Client: How does a small binder grip a helical surface that mixes exposed aromatic and aliphatic side chains with many acidic ones?

Consultant: It has to cover the greasy parts without stranding charges away from water. Here that surface belongs to a DUF3144 domain-containing protein from Thalassomonas. All structures and binding effects we discuss are computed, not measured.

Client: The target sequence is MSESTPTPNEKAAAKSTPSETPDKEKASEVAEKDTAKQLKADMLQLCDDFAQFNEECAFVCDAFASIVREPETLDDPTIAGFSHYSIWLKEQVESFKERIYEAQRSLNR

The starting binder, an 80-residue minibinder, is SEEELEEEIREKERRDFFISLARALLRVHLLREGRISEEEFERIVEELERAESPEEVLRLARRYLRRFGSPRTARILRRV

This is the structural model for those sequences.
């Protein structure tokens, strides 16, 4: 039984080019690790940016509530600021939506 | 460039807006509640006007609200 036919595995092993295959495999693994590391960093940045955005929104809402109760605190810079802030807020919400969808797409790759 | 000038103008306007909001918040919650004097309020506003960014204005305003604000103010202004 020790004379039994050689396995196909010996021929397949003899055909491989180990130096190229290991080098390609290592480069691919490094690229995948770099991509996963970048995704983790991007997610952390997104969470931090959203937390800061949430703080800014809360601040503006609190000030608005105070101004509505004390309208004498409303002045020209505040009026002009609300006009511009509404545009800025919409832009930030849209930007966060896009970043969240991109993160979702990156997870499903 | 024109785009850089427009962004600088928007950022300055955003800073000025946050200063005006901070002034309203501090007036209502600190000055009118008797937590600080008019002289203290004026000094705080001058510090806010020297802030270089909207983020600095927000940090300063929250610091003063935490330091001098009543427990009721803290409950009202609690972030989620």

I call the best design so far the parent. Does F17R/A22P make it a weaker binder?

Consultant: Binder F17, in helix 1, rests on target T78, G81, F82 and Y85, while A22 only grazes target F59. Yes, predicted binding is far weaker, and no reliable bound arrangement emerges. Charge in a greasy patch and proline within a helix are both plausible causes.

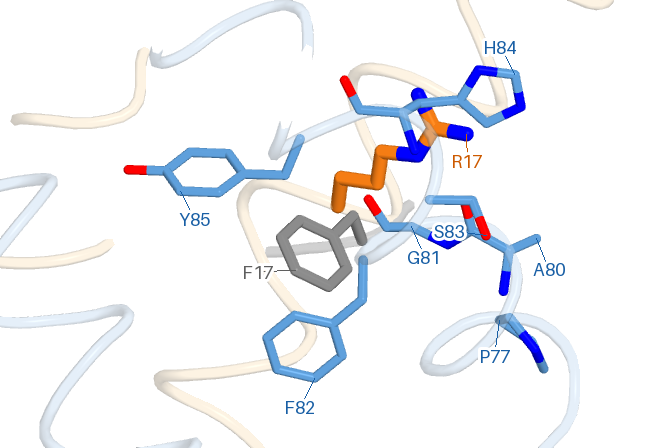
F17R laid onto the parent's pose near target G81, F82 and Y85, with the old side chain gray, the new one orange and target residues blue. Only one of the repeated predictions is pictured each time, with dashes for its possible hydrogen bonds; the text follows the consensus of the predictions, so the two can differ.

Client: Would V28I be considered affinity-maturing?

Consultant: Binder V28, further along helix 1, lies against target S66 and E70. Yes, predicted affinity rises greatly, and this becomes the parent. Isoleucine keeps those contacts and adds target I67 and T73, so its extra carbon probably fills space that valine leaves empty.

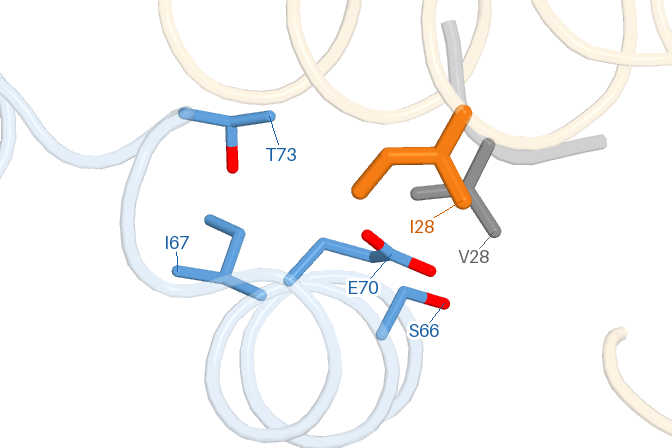
V28I among target S66, I67, E70 and T73.

Client: Is L25V deleterious?

Consultant: Binder L25, in helix 1, covers target F59 and A63. Yes, it is predicted to be deleterious. Valine retains only A63, and binder F18 and L21 also lose F59. The shorter side chain apparently loosens the cluster around that ring.

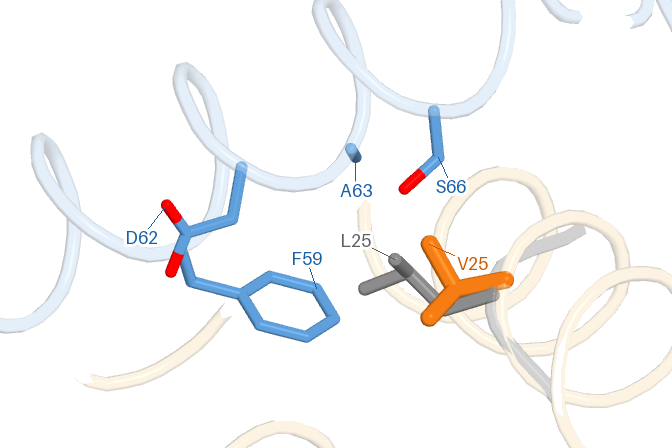
L25V near target F59, D62, A63 and S66.

Client: What's the verdict on R32V?

Consultant: Binder R32, late in helix 1, forms salt bridges with target E70 and E72. The prediction is unfavorable: weaker binding. Valine finds no lasting contact. The lost charge pairing may contribute, though one replacement cannot show that arginine is required.

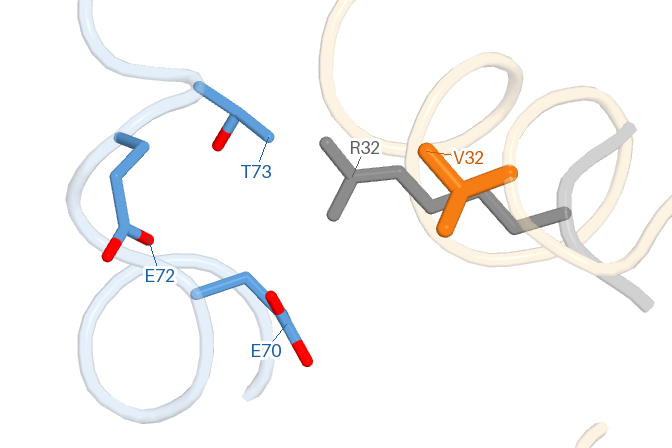
R32V near target E70, E72 and T73.

Client: Does R14F/L25G enhance binding?

Consultant: Binder R14, in helix 1, pairs with target E56 and lies along Y85 and W88, while L25 covers target F59 and A63. No, predicted binding falls sharply. Phenylalanine keeps the aromatic contacts but forfeits the salt bridge, and glycine holds nothing. Stripping position 25 probably hurts, as shortening it does, but I cannot apportion the loss.

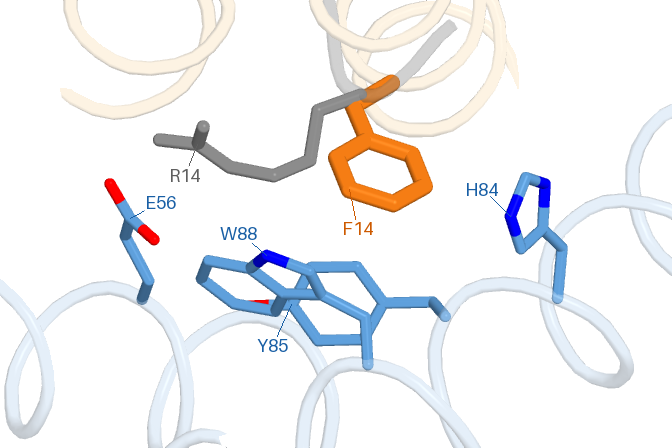
R14F beside target E56, H84, Y85 and W88.

Client: How does E13F/E55Q rank against the parent?

Consultant: Binder E13, in helix 1, has no stable partner. Binder E55, in helix 3, touches target Q52 and sits near the like-charged target E56. The variant ranks above the parent in predicted binding and succeeds it. F13 settles on target H84, Y85 and W88, while Q55 keeps Q52 and hydrogen-bonds to E56. Added aromatic packing, relieved repulsion or both could be responsible.

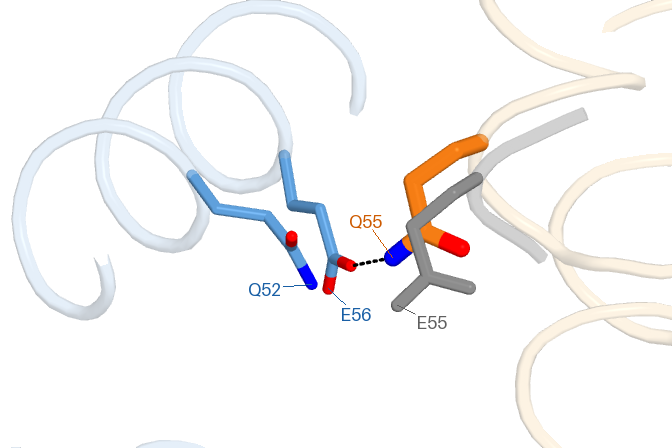
E55Q beside target Q52 and E56.

Client: Could you tell me whether L77M weakens binding?

Consultant: Binder L77, in the loop after helix 4, leans on target D62. Predicted binding is not weaker, just equivalent, so the parent stays. Methionine makes the same contact, suggesting that either flexible, nonpolar side chain will do.

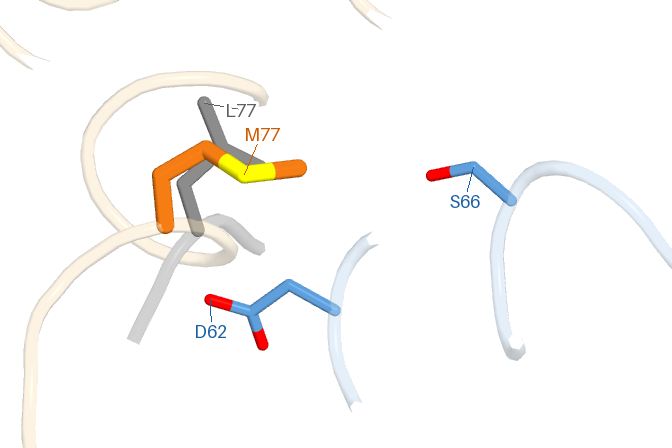
L77M near target D62 and S66.

Client: Does K12R mature affinity?

Consultant: Binder K12 is in helix 1 but has no persistent target contact. No, predicted affinity stays flat. Arginine preserves the charge and likewise finds no partner, so there is probably little for the interface to register.

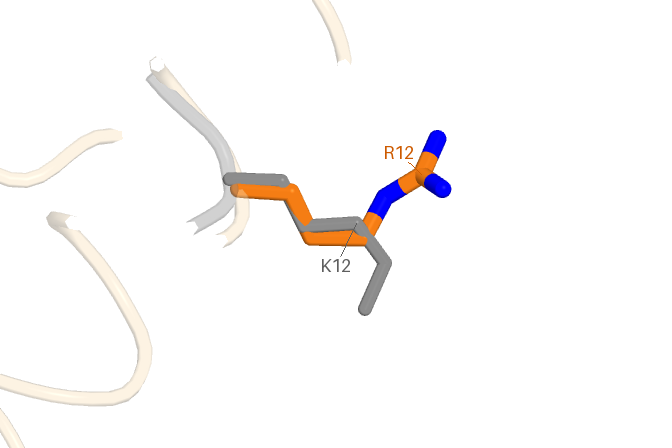
K12R, with no target residue close enough to be drawn.

Client: Is L58T harmful to binding?

Consultant: Binder L58, in helix 3, touches target E55, E56 and F59. No, it is neutral in the prediction. The smaller, more polar threonine keeps only F59, which suggests that leucine's contacts with the glutamates contribute little.

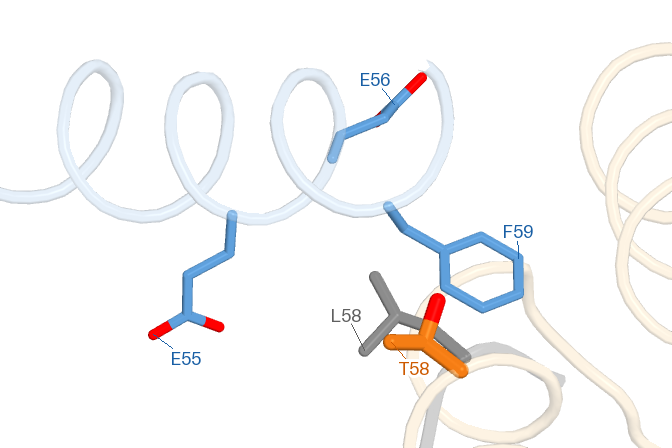
L58T beside target E55, E56 and F59.

Client: What's the binding verdict on F17Y/F18G?

Consultant: Binder F17 now sits on target V60, G81, F82 and Y85, and its neighbor F18 on target E56, F59, V60 and Y85. Unfavorable: modelled binding is weaker. Tyrosine touches target G81 and H84, leaving V60, F82 and Y85, while glycine merely skims F59 and Y85. Uncovering this hydrophobic patch is the likely cost, though either replacement could dominate.

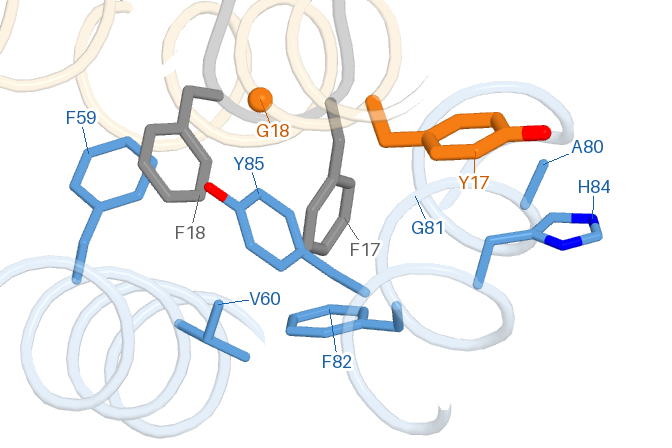
F17Y/F18G near target F59, V60, G81, F82, H84 and Y85.

Client: Does F13Y/R32P strengthen binding?

Consultant: Binder F13 lies on target H84, Y85 and W88, and R32 bridges to target E70 and E72. No, predicted binding is essentially unaltered. Yet neither new residue holds a steady contact, so the contacts don't explain this result. It cautions against treating F13 or R32 as indispensable, despite the loss with R32V.

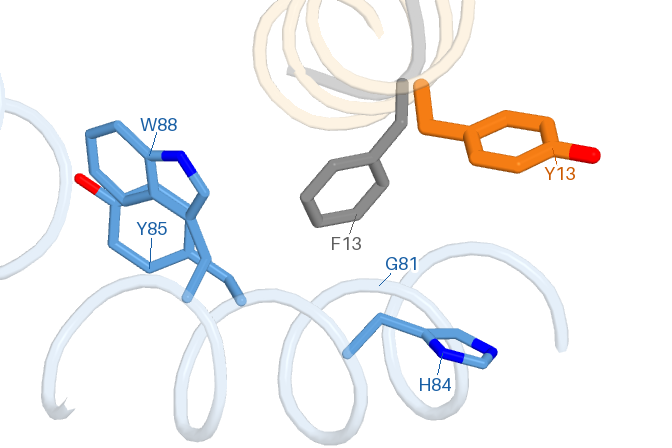
F13Y near target G81, H84, Y85 and W88.

Client: Where does S20G rank?

Consultant: Binder S20, in helix 1, just brushes target T78. It is level with the parent in predicted binding. Glycine only grazes target L74 and T78, and nearby contacts shuffle, with some gained and some lost. The serine hydroxyl seems to add little.

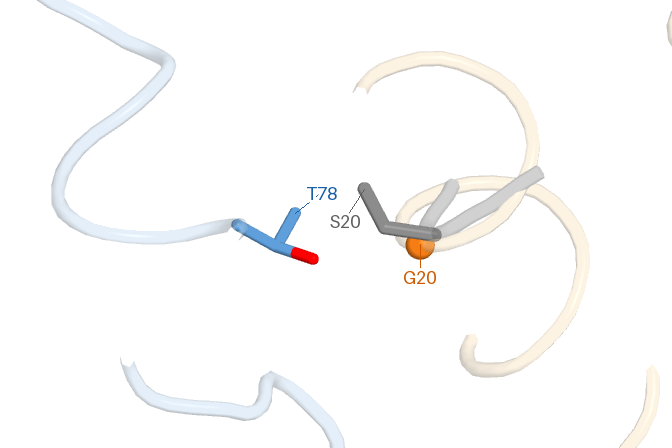
S20G next to target T78.

Client: I wonder whether R32Y/R62E makes a weaker binder.

Consultant: Binder R32 pairs with target E70 and E72, while binder R62, in helix 3, scarcely reaches target E55, A58 and F59. Binding is predicted to be equivalent. Tyrosine hydrogen-bonds to target E72 and rests on T73, and the new glutamate has no lasting partner. Tyrosine may compensate for the salt bridges, or they may simply matter little in this parent.

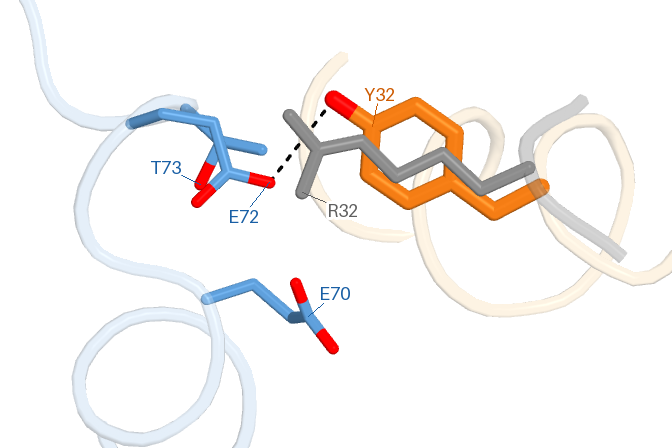
R32Y beside target E70, E72 and T73.

Client: Would F17W/L21I count as affinity-maturing?

Consultant: Binder F17 contacts target V60, G81, F82 and Y85, and L21, a helical turn away, contacts target F59, V60, A63 and F82. No, it severely erodes predicted affinity. Tryptophan keeps just G81 and Y85, isoleucine just V60, and binder R10 loses its salt bridge to target E91. Both replacements are hydrophobic, so shape is the likely problem: a bulkier ring, branching nearer the backbone, or both.

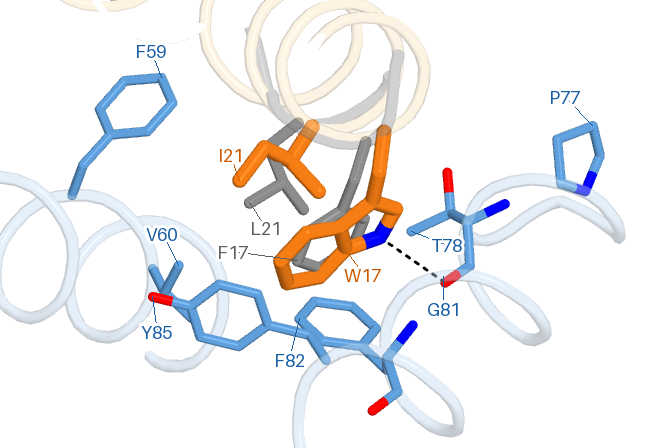
F17W/L21I near target F59, V60, G81, F82 and Y85.

Client: Is R78S deleterious to binding?

Consultant: Binder R78, in the terminal loop, makes only glancing contact with target D62. No, the predicted effect is neutral. Serine forms a backbone hydrogen bond with D62, an interaction that presumably depends little on the side chain.

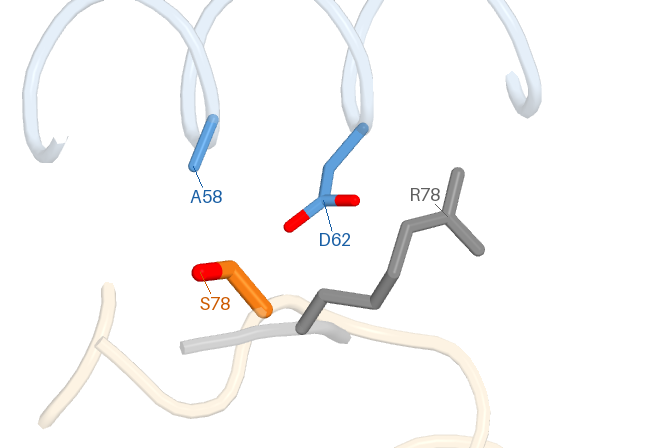
R78S near target A58 and D62.

Client: And the verdict on I76E/R79G?

Consultant: Binder I76, in helix 4, hardly touches target D62, and R79, in the following loop, has no stable partner. Favorable: predicted binding is stronger, and both replacements are kept. E76 forms a salt bridge with target R69, while G79 makes no steady contact. Binder R62 and R78 now pair with target E55, and R78 also hydrogen-bonds to target N54, although binder V80 loses its contacts. The new charge pair may help, and glycine may let the tail resettle, but neither is tested alone.

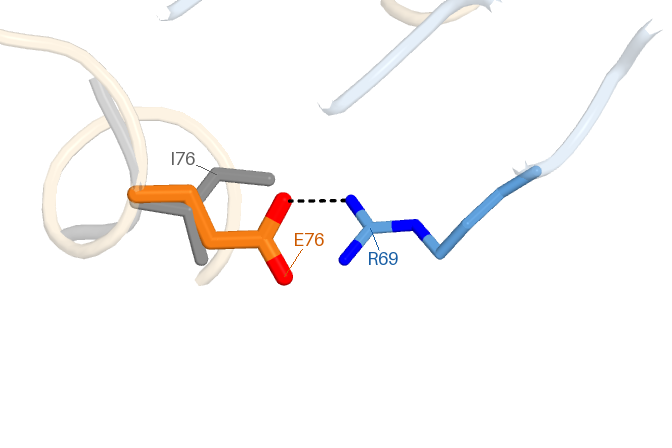
I76E beside target R69.

Client: Which design is best overall?

Consultant: The one carrying E13F/V28I/E55Q/I76E/R79G. It has a confidently modelled interface and is predicted to bind far better than the start. Its sequence is SEEELEEEIREKFRRDFFISLARALLRIHLLREGRISEEEFERIVEELERAESPQEVLRLARRYLRRFGSPRTARELRGV

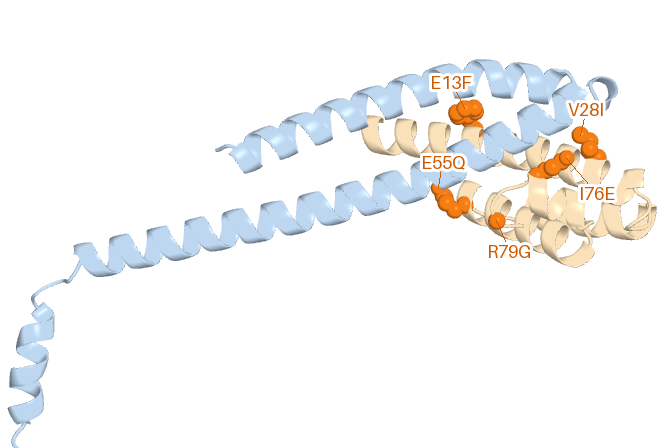
The final complex, with the target pale blue, the binder pale orange and side chains that differ from the start shown as orange spheres.

Client: So what does this target want from a binder?

Consultant: The predictions favor a closely fitted hydrophobic stripe along binder helix 1. F17, F18, L21 and L25 cover target F59, V60, A63, F82 and Y85, and I28 extends that stripe to target I67 and T73. The case for leucine at 25 and isoleucine at 28 rests on single replacements, whereas the evidence for 17, 18 and 21 comes from pairs.

Around that core, they favor matching the local charge: binder R14 and a neutral Q55 by target E56, binder E76 by target R69, and binder R62 and R78 by target E55. An aromatic at binder 13 can cover target H84 and Y85, and R32 suits target E70 and E72, though neither appears essential. Binder positions 12, 20, 58, 77 and 78 tolerate the replacements tried in their parent.

The predictions argue against shortening binder L25 or putting valine at 32. With less certainty about individual causes, they also disfavor charge or extra bulk at 17, isoleucine at 21, losing the charge at 14, and glycine or proline in the core of the stripe.